# Nanobody recognition of a DUF4431 domain-containing protein

The target is a DUF4431 domain-containing protein from Betaproteobacteria.

Target sequence: MTFLRFALLAAFSLAPAARAADCLHYAGAPLTLTGTVTLKTFYGPPNYGESPKTDAREVQAVLVLPKPICVAANPQTEEEAETGQRLITLVPPAGVRFKPYQGKTVVLTGTLFHAITGHHHTPVLMEVTRVTLK

Starting nanobody, numbered sequentially along the chain: QVQLVESGGGLVQPGGSLRLSCAASGFTISILANYWVRQAPGKGPEWLSHMDAEDDSAKYTDSVKGRFTISRDNAKNTLYLQMNSLKPDDTAVYYCVADFLSPRRFDYWGQGTQVTVSS

All structures and outcomes here are computational predictions, and none has been confirmed by experiment.

## CDR1 and the start of CDR2

The first mutant changes N to M at position 34, a CDR1 residue with no consistent contact with the target. It ranks better and becomes the parent sequence, the design against which later mutants are compared until one surpasses it. M34 makes no lasting contact either, although the binder's D55 now rests against the target's V59. The contacts do not readily explain the gain; methionine may help indirectly, by supporting the shape of the binding loops.

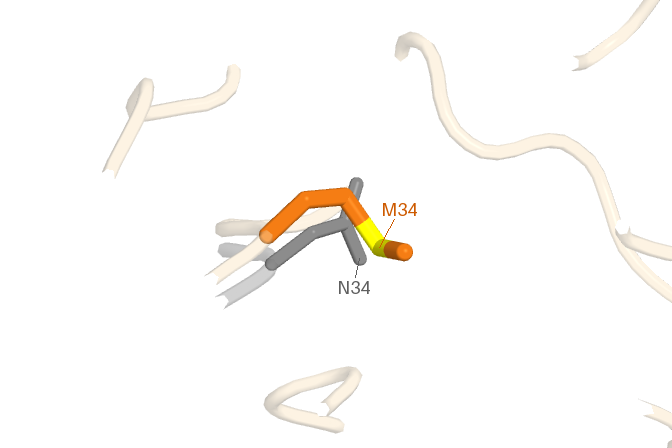
N to M at position 34, with the old side chain in gray and the new one in orange; target residues, blue in these close-ups, are too distant to appear here. Only one of the repeated predictions is pictured each time, with dashes for its possible hydrogen bonds; only those that persist from model to model count as bonds in the text.

In CDR2, the binder's H50 forms a hydrogen bond to the backbone of the target's R57. Changing H to Y at position 50 brings a large predicted loss. Tyrosine keeps that bond and also lies against the target's R57 and E58. Small contacts appear elsewhere, but the binder's D52, E54 and D55 lose packing with the target's E58, A61 and V59, respectively. The longer side chain probably fits only by shifting the rest of CDR2.

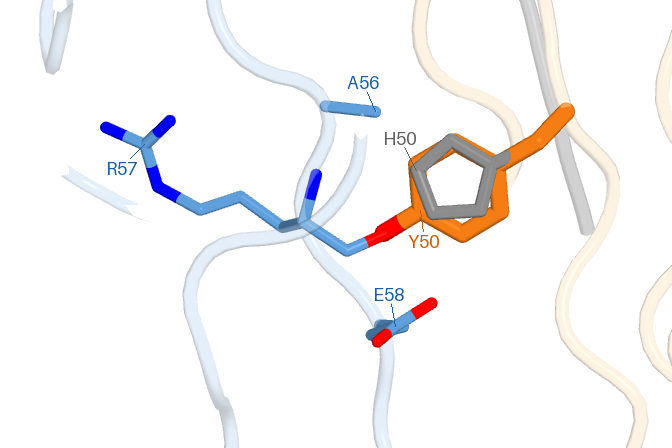
H to Y at position 50, beside the target's A56, R57 and E58.

Another mutant replaces the same hydrogen-bonding histidine, with H to E at position 50. It ranks far worse, and the parent keeps H50. The complex cannot be modelled with confidence, so no new contacts can be assigned. A negative charge near the target's E58 may be unfavorable. Taken together, the two substitutions suggest that this site suits a compact, largely neutral polar side chain.

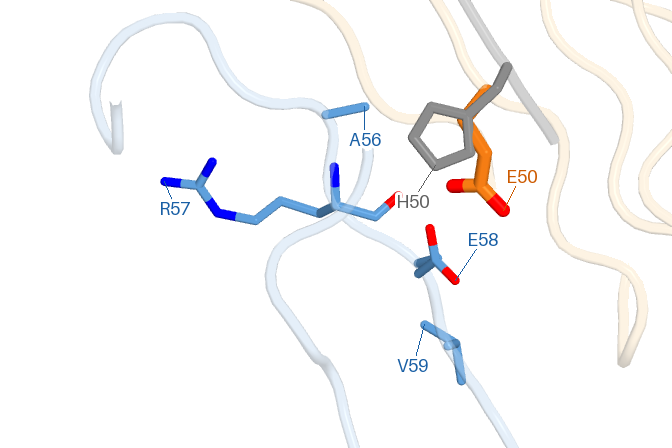
H to E at position 50, shown with target residues A56, R57, E58 and V59.

Back in CDR1, the substitution I to D at position 31 replaces a side chain that only grazes the target's stretch from P92 to V96. The modelled interaction gets stronger, and this mutant becomes the parent. D31 sits against the target's A94 and hydrogen-bonds to the backbone of G95. Exposed loop backbone offers polar groups that an isoleucine side chain cannot pair with, which likely explains the advantage of a short polar residue.

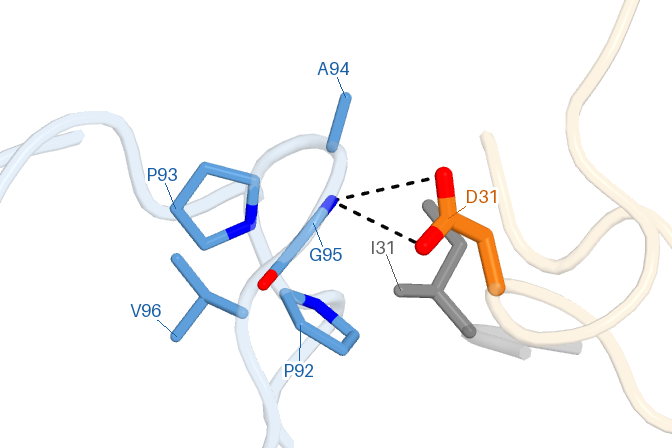
I to D at position 31, next to the target loop from P92 to V96.

## CDR2 around the target's R97 and K99

The binder's D55 makes only glancing contact with the target's K99. With D to F at position 55, the design is inferior by the score, and aspartate stays. The phenyl ring packs against the target's L39, V59 and K99, and new hydrogen bonds reach the backbone of its R57 and R97. However, the binder's E54 loses contact with the target's A61, and the binder's D56 loses its salt bridge to R97. The ring may unsettle its neighbors, and it also removes a negative charge from a basic patch.

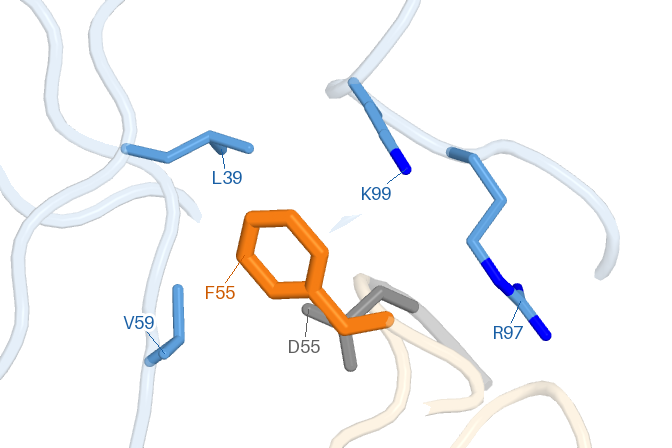
D to F at position 55, among the target's L39, V59, R97 and K99.

The next mutant carries A to W at position 53, where the binder's backbone hydrogen-bonds to the target's R97. It ranks worse and is set aside. Tryptophan preserves the bond and adds packing against the target's P92, V96 and R97, while the binder's E54 again loses contact with A61 on the target. A large, rigid ring seems to be accommodated at some cost to the neighboring fit.

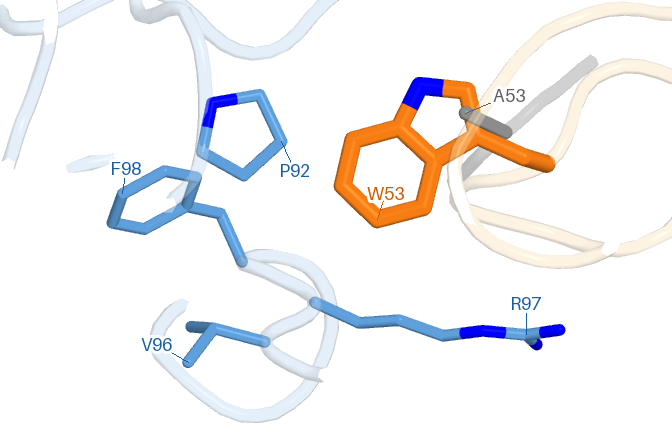
A to W at position 53, with the target's P92, V96, R97 and F98.

Changing A to Q at position 53 puts a different side chain on that same backbone link to the target's R97. The ranking is essentially unchanged, so the parent retains alanine. Glutamine keeps the link and adds a hydrogen bond to the backbone of the target's V96. There appears to be room for a flexible side chain, but its new bond may do little more than replace one to water.

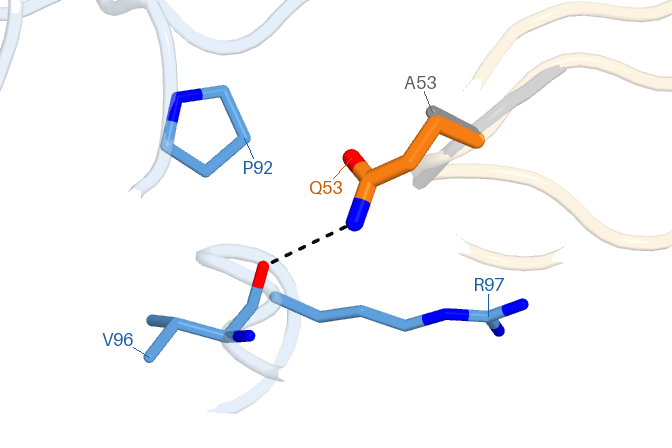
A to Q at position 53, near the target's P92, V96 and R97.

The binder's D56 forms a salt bridge with the target's R97. The mutant with D to W at position 56 ranks about level with the parent and is not carried forward. Tryptophan lies against R97, and the binder's framework residue R72 is no longer close to that like charge. Aromatic packing on arginine, together with reduced repulsion, may make up for the missing salt bridge.

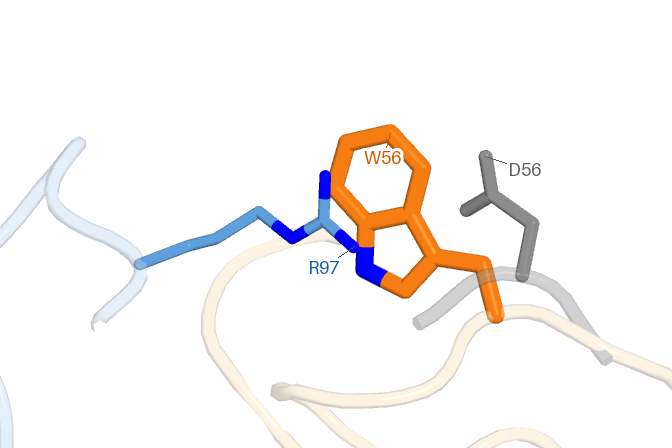
D to W at position 56, alongside the target's R97.

## Contacts across the three CDRs

One mutant combines D to N at position 31, D to S at position 52 and L to F at position 101. In the parent, D31 meets the target's A94 and G95, while D52 packs against its E58 and V59 and hydrogen-bonds to the V59 backbone. L101, in CDR3, touches the target's Q60, V91 and H119 and uses its own backbone to bond to H120. The modelled interaction gets much weaker, and none of the substitutions is kept.

N31 bonds to the backbone of the target's P93 and V96, and S52 retains only packing on V59. F101 spreads onto the target's T89, H120 and L125, but the backbone bond to H120 is gone. The lost hydrogen bonds at positions 52 and 101 are plausible causes, although this mutant cannot separate the effects.

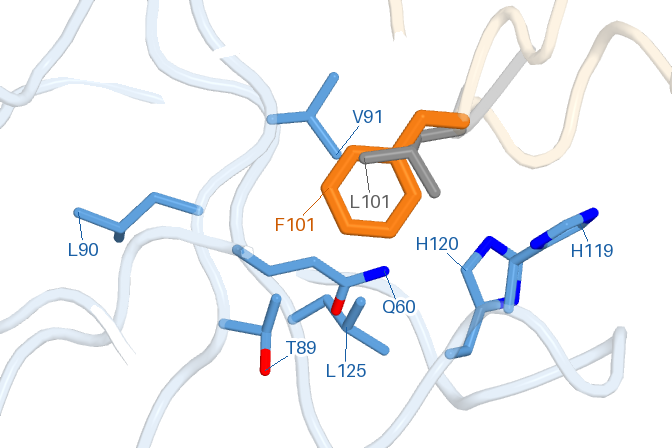
L to F at position 101, surrounded by target residues including Q60, V91, H119, H120 and L125.

Another combination joins Y to F at position 35, E to P at position 54 and S to H at position 102. The binder's Y35 rests on the target's P45 and hydrogen-bonds to E58. E54 lies among the target's L39, A61, R97 and F98 and bonds to the backbone of F98 and K99, while S102 bonds to the target's E127. The result is a predicted loss, and the parent stands.

H102 maintains the bond to E127. F35 packs on the target's P45 and H119 but has no hydroxyl for E58, and P54 touches the target's L39, V59 and Q60 without making any of glutamate's hydrogen bonds. Either loss of polar contacts could be responsible.

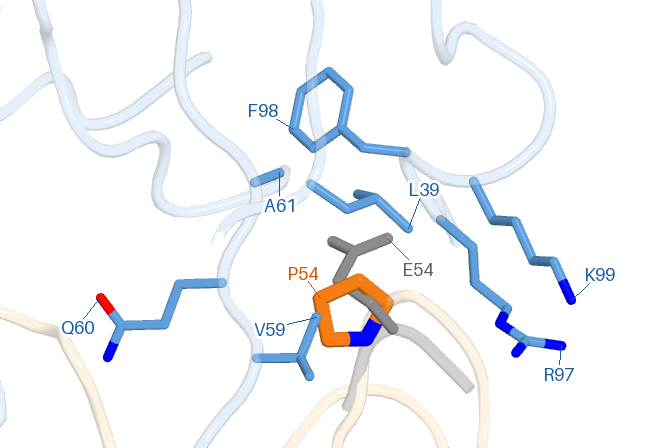
E to P at position 54, shown with target residues including L39, V59, Q60, F98 and K99.

## CDR1 and CDR3 near the target's P45, G95 and H119

A single substitution, Y to H at position 35, replaces the ring that packs on the target's P45 and bonds to its E58. This mutant ranks worse and is dropped. Histidine scarcely reaches P45 and makes no bond to E58. The binder's W47 and H50 pick up nearby packing, but its D52 now lies close to the like charge of E58, and its F106 loses the target's T117. The smaller ring is probably too short to do tyrosine's work.

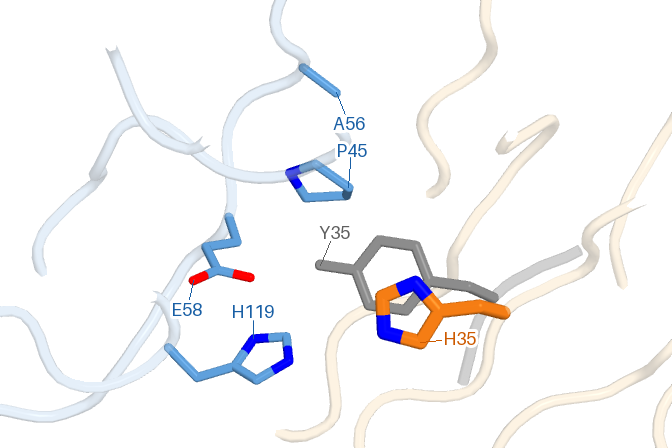
Y to H at position 35, with the target's P45, A56, E58 and H119.

In CDR3, the binder's D107 hydrogen-bonds to the target's H119. Changing D to T at position 107 weakens the modelled interaction, so aspartate remains. Threonine only brushes H119, and the bond is lost. Its short, neutral side chain seems a poorer partner for this histidine than a carboxylate.

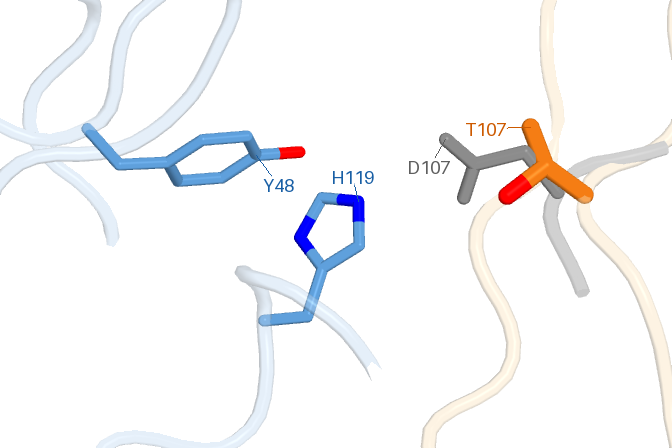
D to T at position 107, near the target's Y48 and H119.

The substitution Y to L at position 35 again removes the tyrosine that engages the target's P45 and E58. The predicted loss is large, and Y35 stays. Leucine makes only faint contact with P45 and cannot bond to E58. Despite some new contacts elsewhere, the binder's W47 loses the target's P46 and its E54 loses A61. Every replacement tried at position 35 forfeits the bond to E58, and the especially poor showing of leucine suggests that a flat ring matters too.

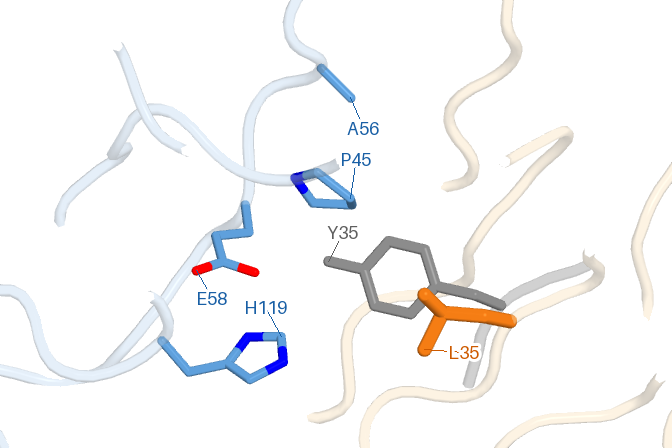
Y to L at position 35, shown against the target's P45, A56, E58 and H119.

The change D to N at position 31 now appears alone, replacing the aspartate that contacts the target's A94 and the G95 backbone. The score shows no clear difference, and the parent keeps D31. Asparagine bonds to the backbone of the target's P93 and V96 and packs against G95 and V96. Hydrogen bonding therefore seems to matter more here than charge. The result also suggests that the earlier large loss involving N31 came from S52, F101 or the combination.

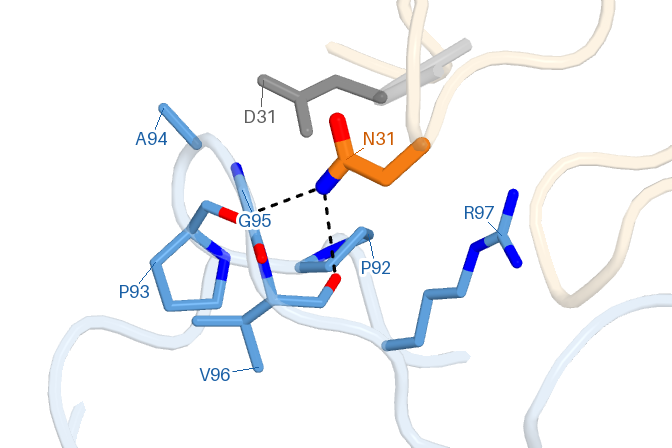
D to N at position 31, beside the target's stretch from P92 to R97.

A CDR3 mutant combines D to I at position 99, S to R at position 102 and D to E at position 107. The binder's D99 packs against and bonds to the target's H119, but sits near the like charge of the target's E58. S102 bonds to the target's E127, and D107 to H119. This mutant is superior by the score and becomes the parent.

I99 keeps the packing on H119, giving up a hydrogen bond but also the charge near E58. R102 forms a salt bridge with E127, and E107 both bonds to and packs against H119. The binder's Y35 gains packing on the target's A56 and E58, and its L101 on H120, while L101 loses the target's Q60 and P103 loses E127. Better charge matching is a likely reason for the gain, but no substitution can be credited individually.

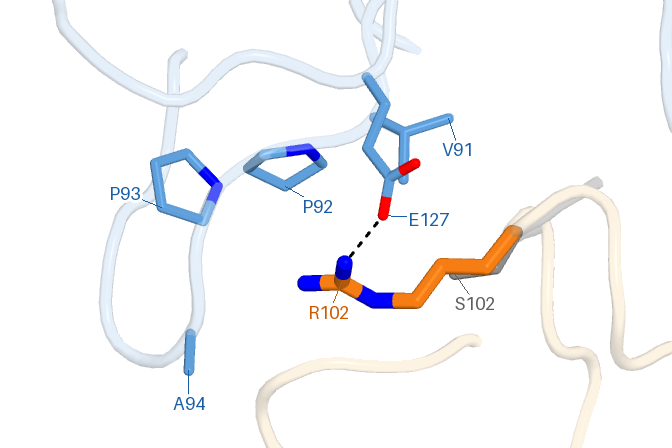
S to R at position 102, with the target's E127 and residues V91 to A94.

## The whole interface

The best design carries D31, M34, I99, R102 and E107. It ranks far better than the starting nanobody, and its interface is predicted with confidence.

Final sequence: QVQLVESGGGLVQPGGSLRLSCAASGFTISDLAMYWVRQAPGKGPEWLSHMDAEDDSAKYTDSVKGRFTISRDNAKNTLYLQMNSLKPDDTAVYYCVAIFLRPRRFEYWGQGTQVTVSS

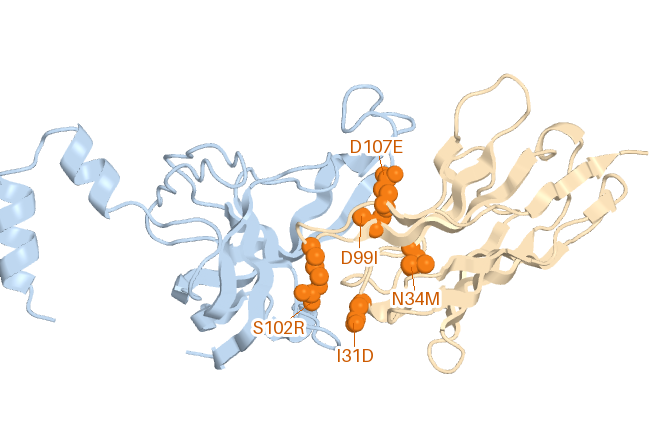
The final complex, with the target in pale blue, the binder in pale orange and the side chains that differ from the start as orange spheres.

The predictions favor a binder that pairs with the target's exposed backbone. This means aspartate or asparagine at position 31 for the loop around the target's G95, and histidine at position 50 for its R57. D52 and E54 bond to the backbone at the target's V59, F98 and K99 and appear worth keeping, though they were changed only in combinations. Tyrosine is preferred at position 35, offering a ring to the target's P45 and a hydroxyl to its E58, with framework W47 covering the target's P45 and P46. Methionine at position 34 seems to help indirectly.

In CDR3, the predictions favor an acidic residue at position 107 for the target's H119. They also favor, as a set with E107, a nonpolar residue at position 99 and an arginine at position 102 facing the target's E127. The binder's L101, P103 and F106 supply packing against the target's V91, F113, I116 and T117.

The changes to avoid are tyrosine or glutamate at position 50, smaller residues at position 35, threonine at position 107 and bulky rings at positions 53 and 55, although position 56 tolerates tryptophan. In these models, extra packing does not pay when it comes at the expense of the established fit of CDR2.